The surface this nanobody covers is built mostly from strands, with acidic side chains set among small nonpolar patches and a few loops contributing. It belongs to the target, a DUF6795 domain-containing protein from Microbulbifer.

Target sequence: MSLFTKDEVFLFSPVNGYLTYENSPTQNTSVKRVVECDGKTYEDITVTDSYGHFSFEPLTKLERNLLPKEFVSHQKIIVNHKGKDYLIWETVKRSEELNSELEGQKLDFECEITDEYKFIHMTFNSVGTNCKLKTQDS

Starting binder: QLQLVESGGGLVQAGGSMRLSCAASGSSSTYTSGWHRQAPGKQRELVAAISRLRTYYDDSVKGRFTISRDNTKNTVYLQMNSLKVEDTAVYYCARLAETGDYLRRYWGQGTQVTVSS

The two are predicted to dock like this:
């Protein structure tokens, strides 16, 4: 039966993260997720708990076009710590599939927000981040 | 304003089952509903999420937990089977919904789930 199809796409895979400032957990700190896809911007905010942890559920959208079109979801995560914004994650998601940002790996971040921002080259995208990304296969 | 109320928590023996419910009052366009949990001294983690056509489960609960939705009651459920002591946590439901031009996450107050050995 073809009544159920994959007509929802992942704009941003689920995220679990741990946030520190100068090696101390950051509590009650604003973490903003920003996504741009097909000319529409999606923003939502979460707050770290008393241990510096935050999470985001997946962000999806319904597929509305039948025409073949390149999938591109621009992603950022921005932390506001004591009034200053820190970009901790930036990439372009080029696949509609779950966890394609890190080639199938979960987005499990350990972020010291004062660490050096760097770009990690993946097969089909580059990831800008100052977070340690846990790799299960290394 | 959207309000979420969790129910169904409590004490259960290991190997047992429990169903959590998250009823919403108010209206808004919902993108995703989810269940998060936090045990003492541990990271708050996303456990399961449901959108219109897709579900997501953390690996630690896959095959044991099922998220579902009843749109007529505006309620999201988490069926938890084969419970383990490490599933002990406060469970929070969350709903990501449109508010004007922005997405806003609404949280319930949490319900305690305790799994005894």
């Amino acid at each position: 039966m073809s009544l159920f199809t994959k007509d929802e796409v992942f704009l941003f895979s689920p995220v679990n993260g741990y946030l520190t400032y100068e090696n101390s957990p950051t509590q009650n700190t604003s973490v903003k997720r920003v996504v741009e896809c097909d000319g529409k911007t999606y923003e939502d905010i979460t707050v770290t708990d008393s241990y510096g942890h935050f999470s985001f559920e997946p962000l999806t959208k319904l597929e509305r076009n039948l025409l073949p079109k390149e999938f591109v979801s621009h992603q950022k995560i921005i932390v506001n710590h004591k009034g200053k914004d820190y970009l901790i994650w930036e990439t372009v998601k080029r696949s509609e599939e779950l966890n394609s940002e890190l080639e199938g790996q979960k987005l499990d971040f350990e972020c010291e927000i004062t660490d050096e921002y760097k770009f990690i080259h993946m097969t089909f995208n580059s990831v800008g981040t100052n977070c340690k990304l846990k790799t299960q296969d290394s | 304003q959207l309000q979420l109320v969790e129910s169904g928590g409590g004490l259960v023996q290991a190997g047992g089952s429990m169903r959590l419910s998250c009823a919403a009052s108010g209206s808004s366009s919902t993108y995703t509903s989810g269940w998060h949990r936090q045990a003492p001294g541990k990271q708050r983690e996303l456990v399961a999420a449901i959108s219109r056509l897709r579900t997501y489960y953390d690996d630690s609960v896959k095959g044991r937990f099922t998220i579902s939705r009843d749109n007529t009651k505006n309620t999201v459920y988490l069926q938890m089977n084969s419970l383990k002591v490490e599933d002990t946590a406060v469970y929070y439901c969350a709903r990501l919904a449109e508010t004007g031009d922005y997405l806003r996450r609404y949280w319930g107050q949490g319900t305690q789930v305790t799994v005894s050995s």

At the start, the binder's CDR2 loop lies against target D7, E8 and F10, CDR3 follows target Y42 to I45, and CDR1 reaches target K40, Y42, E57 and P58. Every interface here is a computer model, and every effect on binding is predicted from those models, not measured. Each variant is built on, and compared with, the best design so far, called the incumbent.

The first variant replaces A with Y at position 49, where the CDR2 alanine rests against target P58. With tyrosine in place, the binder is predicted to bind worse. No reliable pose emerges, but the ring is probably too large for this spot.

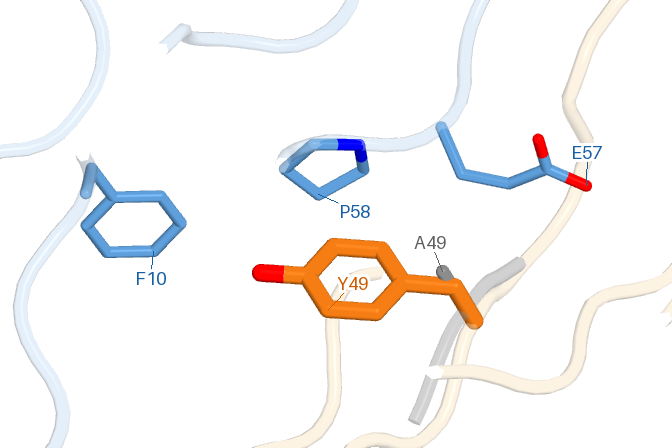
A to Y at position 49 near F10, E57 and P58, with the old side chain gray, the new one orange and target residues blue. The close-ups each come from a single predicted structure, whose polar contacts are dashed; only those that persist from model to model count as bonds in the text.

Next comes R to Y at position 105 in CDR3. Although close to the like-charged target R33, the arginine forms salt bridges with target D44 and E57 and hydrogen-bonds to the backbone of target I45. Following the replacement, the target is expected to be bound far more weakly. The model settles on no pose, plausibly because neutral tyrosine cannot pair with those acids.

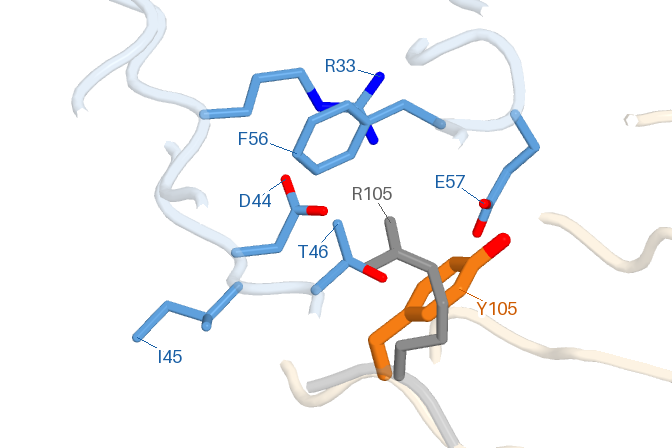
R to Y at position 105, overlaid on the incumbent's pose beside target R33, D44 and E57.

Another CDR3 variant has L to R at position 96, where leucine lies against target D44. It is predicted to associate far less readily than the incumbent, and its placement is uncertain. A nearby acid does not guarantee a salt bridge, and arginine may simply lack room.

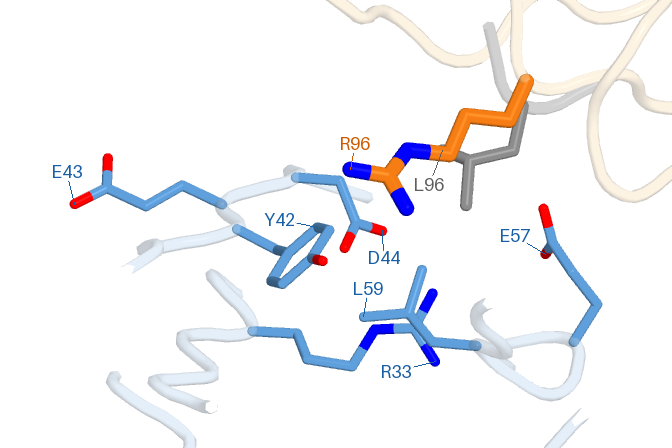
L to R at position 96, overlaid on the incumbent's pose beside target R33, D44 and E57.

In CDR2, S to K at position 51 changes a serine that hydrogen-bonds to target E8. With lysine there, modelled binding is worse. No dependable structure results, though the site likely suits a short hydroxyl better than a long charged chain.

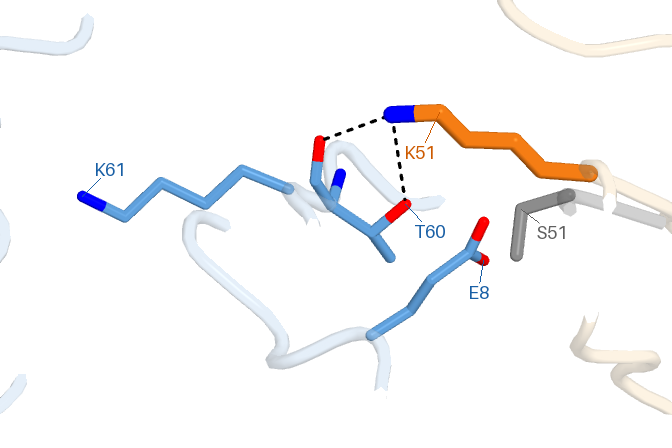
S to K at position 51, with target E8, T60 and K61.

One variant combines Y to M at position 56, L to V at position 96 and L to R at position 103. The tyrosine touches target P14 and L98, binder L96 touches target D44, and binder L103 leans on target Y42 while pairing backbones with target E43. Following these replacements, the target is predicted to be bound far worse. The pose is unresolved, and lost packing at any of these sites could be responsible.

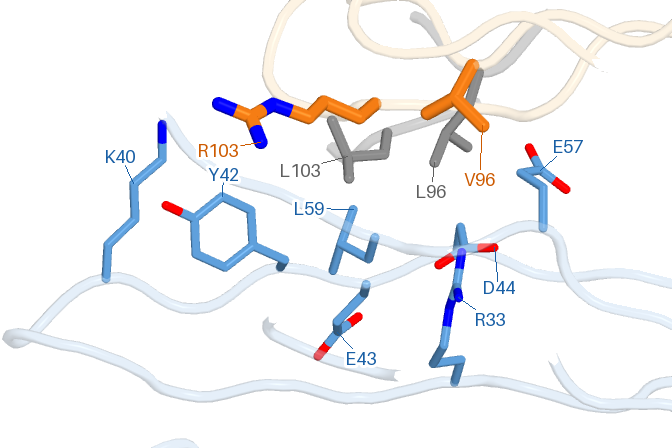
L to R at position 103 and L to V at position 96, overlaid on the incumbent's pose near target Y42, E43 and D44.

Another joins Y to W at position 31, Y to L at position 56 and L to W at position 103. Binder Y31 hydrogen-bonds to target K40 and, like binder L103, touches target Y42, while binder Y56 covers target P14 and L98. This variant is expected to associate far less readily. Without a trustworthy pose, the effects of added and removed bulk cannot be separated.

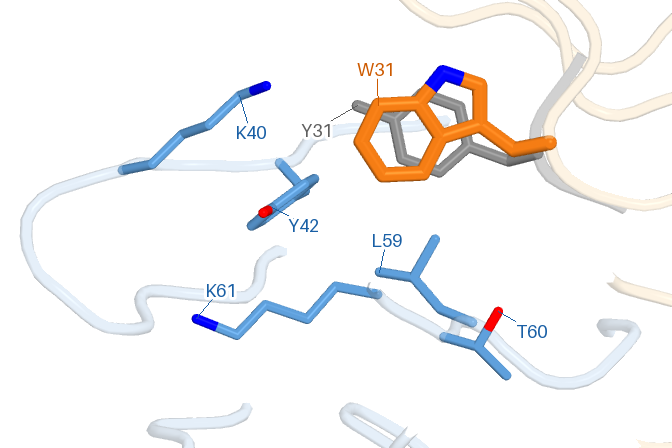
Y to W at position 31, overlaid on the incumbent's pose near target K40, Y42 and L59.

Then come R to I at position 52, L to F at position 103 and R to Y at position 105. Binder R52 contacts target E8 and L62, while the CDR3 pair holds target Y42 to I45 and E57. With these in place, predicted binding is far worse, and no pose stands out. Tyrosine at position 105 could suffice to explain this, given its effect alone.

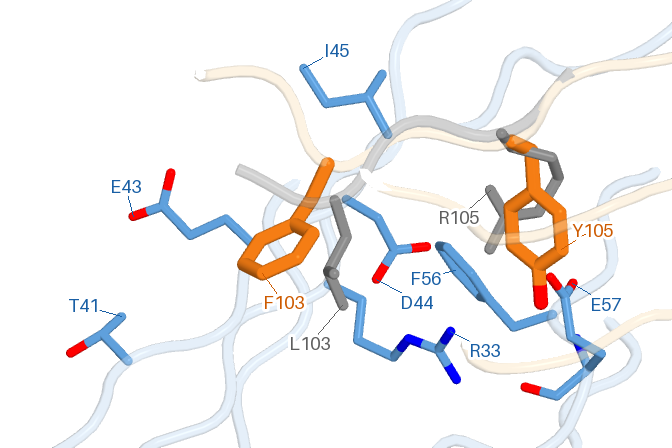
R to Y at position 105 and L to F at position 103, overlaid on the incumbent's pose near target E43, D44 and E57.

Y to G at position 56 changes only the CDR2 residue lying on target P14 and L98. Afterward, the target is predicted to be bound far more weakly. The pose is indeterminate, but glycine presumably leaves that nonpolar patch uncovered and loosens the backbone.

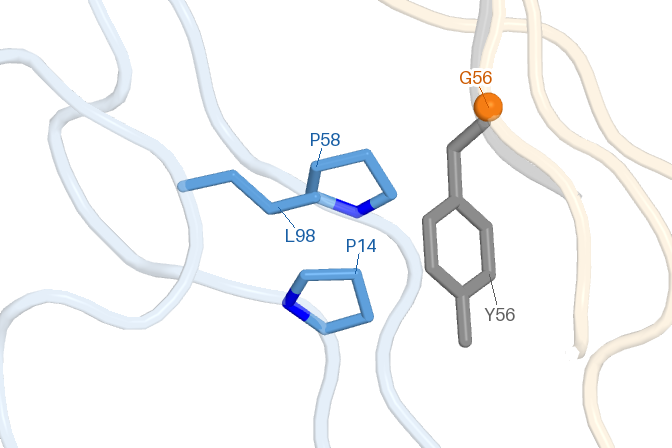
Y to G at position 56, overlaid on the incumbent's pose near target P14, P58 and L98.

In CDR1, Y to Q at position 31 exchanges the ring that meets target K40 and Y42. This variant is predicted to associate more readily and becomes the incumbent. Glutamine lies against target L59 and T60 and hydrogen-bonds to the latter's backbone. Binder L103 also gains contact with target D44, and these additions apparently outweigh a lost salt bridge between binder E98 and target K40.

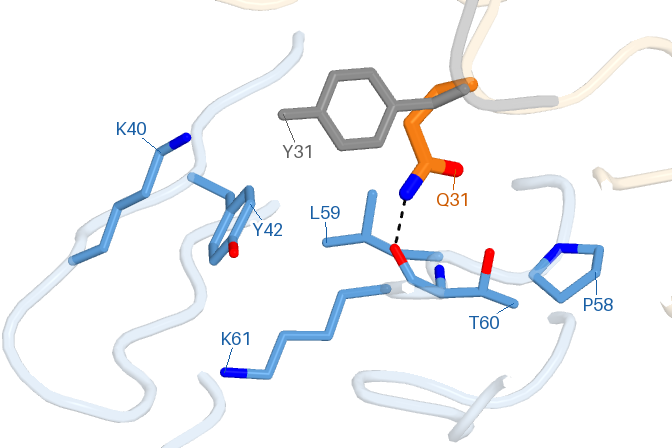
Y to Q at position 31, with target K40, Y42, L59 and T60.

R to K at position 54 alters a CDR2 arginine that, in this incumbent, salt-bridges target D7, makes backbone hydrogen bonds with target E8 and touches target F10. With lysine in place, predicted binding is better, so it is carried forward alongside Q31. Lysine keeps everything except the salt bridge, so the contacts do not explain the gain.

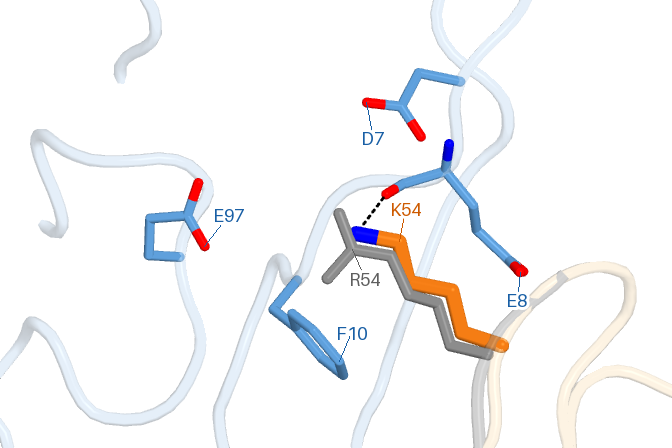
R to K at position 54, with target D7, E8 and F10.

The next variant has T to V at position 32, A to T at position 49 and K to R at position 54. The old threonine touches target E57 and hydrogen-bonds to the backbone of target P58, the alanine touches that proline, and the lysine holds target E8 and F10. Following these replacements, the target is expected to be bound far better, and all are carried forward. Binder V32 stays against target E57, T49 spans target E57 and P58, and R54 regains its salt bridge. Elsewhere, a hydrogen bond to target Y51 appears while some other polar contacts disappear. Snugger packing may be the reason, but no single replacement can take the credit.

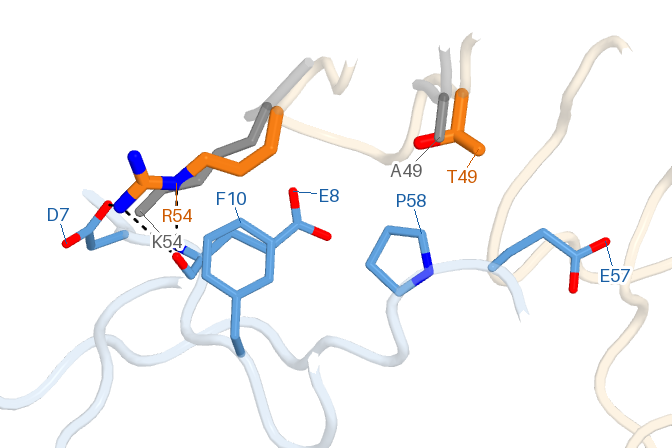
K to R at position 54 and A to T at position 49, with target D7, E8, E57 and P58.

L to H at position 103 changes a leucine now touching target D44 and pairing backbones with target E43. The variant is predicted to associate far less readily and finds no convincing pose. Leucine's nonpolar shape may help seat that backbone pairing.

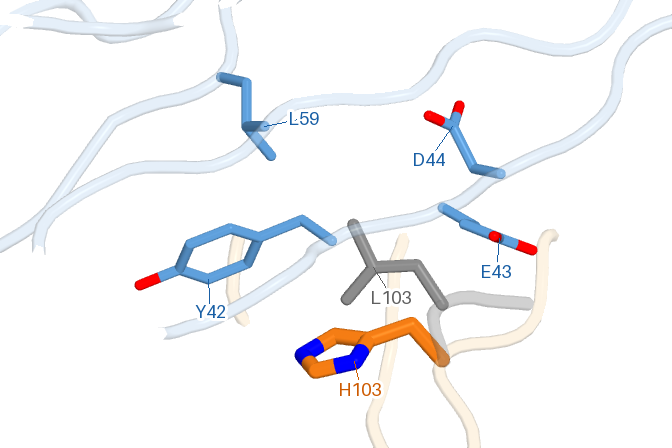
L to H at position 103, overlaid on the incumbent's pose near target Y42, E43 and D44.

L to I at position 96 swaps the leucine against target D44 for its isomer. With isoleucine there, computed binding is far worse. It touches target E57 instead, and binder V32 loses that contact, although binder E98 recovers its salt bridge. Branching nearer the backbone probably spoils a close fit.

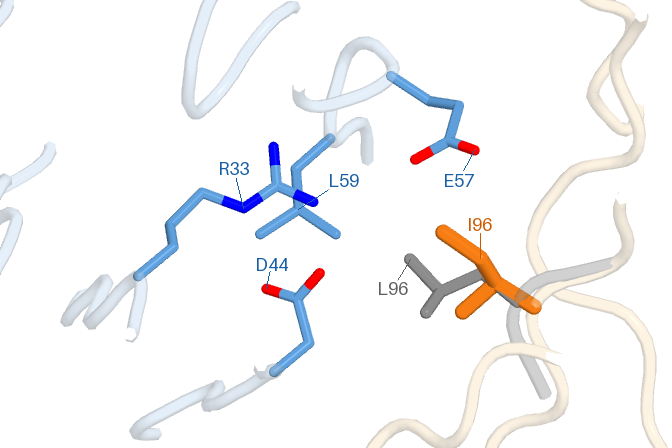
L to I at position 96, with target D44 and E57.

Y to P at position 102 replaces a CDR3 tyrosine that only grazes target E43. Following this replacement, the target is predicted to be bound far worse. The binder adopts a different pose, with proline against target Y42 and L59, perhaps because its rigid backbone reshapes the loop.

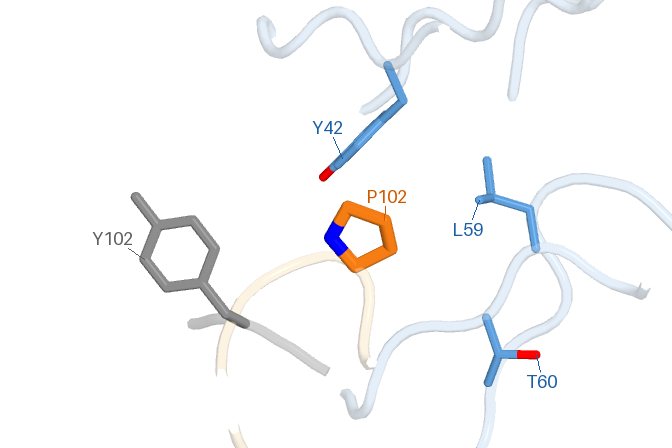
Y to P at position 102 near target Y42, L59 and T60, with the incumbent overlaid on the new pose.

R to L at position 52 changes a residue that touches target L62 and hydrogen-bonds through its backbone to target E8. The variant is expected to associate about as readily as the incumbent, which stays. Leucine preserves both contacts, suggesting that charge matters little here.

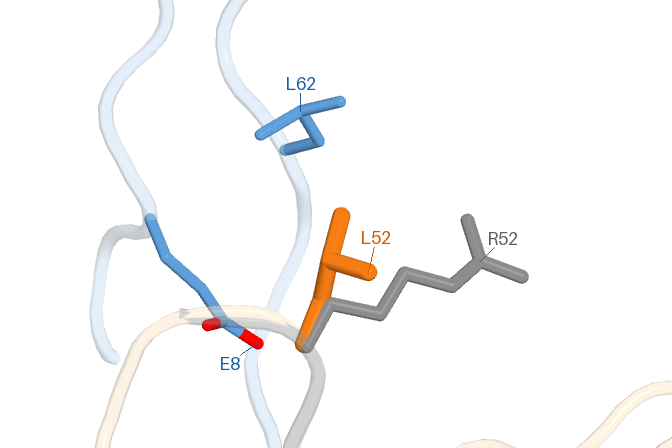
R to L at position 52, with target E8 and L62.

Now R to N at position 54, Y to V at position 56 and L to N at position 103 come together. The arginine holds target D7, E8 and F10, the tyrosine target P14, and the leucine target E43 and D44. With these in place, modelled binding is far worse. Binder N54 merely brushes target D7, V56 meets target F10 and L98, and N103 hydrogen-bonds to target T60. Losing backbone bonds in both loops is a likely cause.

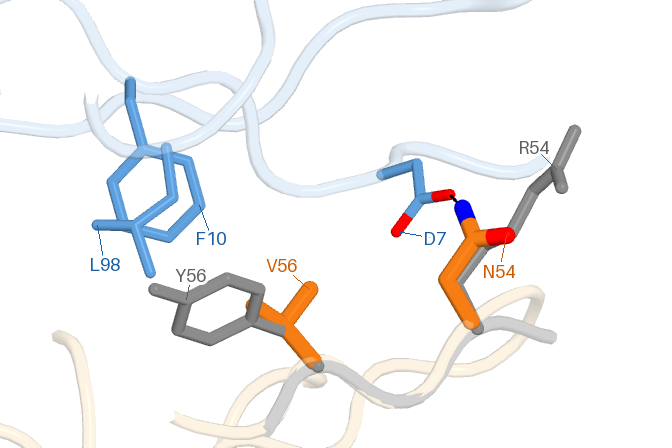
R to N at position 54 and Y to V at position 56 near target D7, F10 and L98, with the incumbent overlaid on the new pose.

S to K at position 51 recurs on the current incumbent, whose serine still hydrogen-bonds to target E8. Afterward, the target is predicted to be bound far more weakly. Lysine finds no lasting partner, and binder R52 loses its backbone bond to target E8, suggesting that the longer chain displaces CDR2.

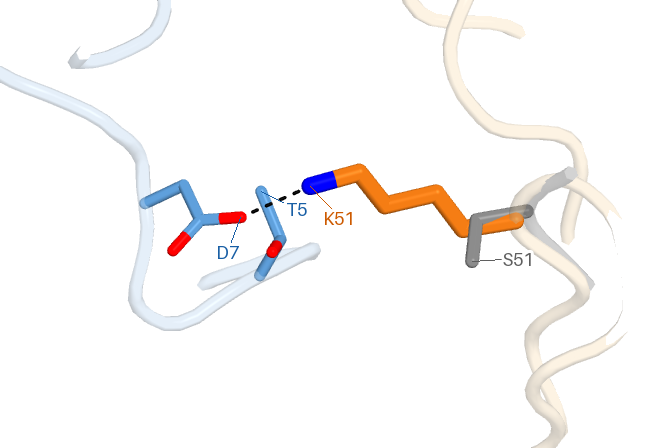
S to K at position 51 near target T5 and D7, with the incumbent overlaid on the new pose.

The best design overall differs from the start by Q31, V32 and T49. Its interface is confidently modelled, and it is predicted to bind far better than the starting binder.

Final binder: QLQLVESGGGLVQAGGSMRLSCAASGSSSTQVSGWHRQAPGKQRELVATISRLRTYYDDSVKGRFTISRDNTKNTVYLQMNSLKVEDTAVYYCARLAETGDYLRRYWGQGTQVTVSS

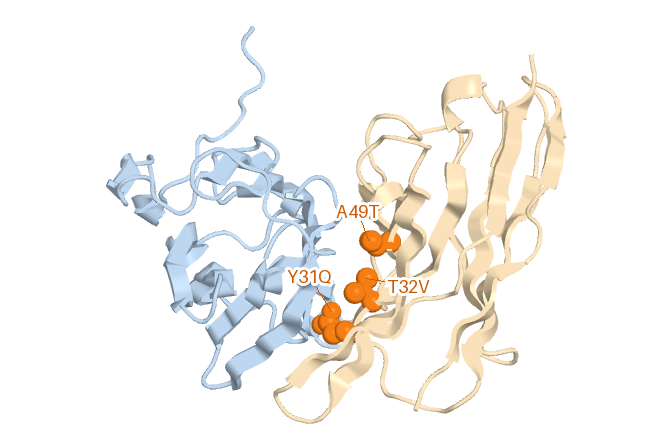
The final complex, with the target pale blue, the binder pale orange and side chains differing from the start as orange spheres.

For this target, the predictions favor backbone hydrogen bonds from CDR2 to target E8 and from CDR3 to target E43, with binder R105 bridging target D44 and E57. On the binder, they favor a small serine at 51, tyrosine at 56, leucines at 96 and 103, glutamine at 31, and V32 together with T49. Position 54 suits a long basic side chain, while 52 accepts arginine or leucine. They argue against a bulky ring at 49, glycine at 56, proline at 102, and adding positive charge at 51 or 96 merely because an acid lies nearby.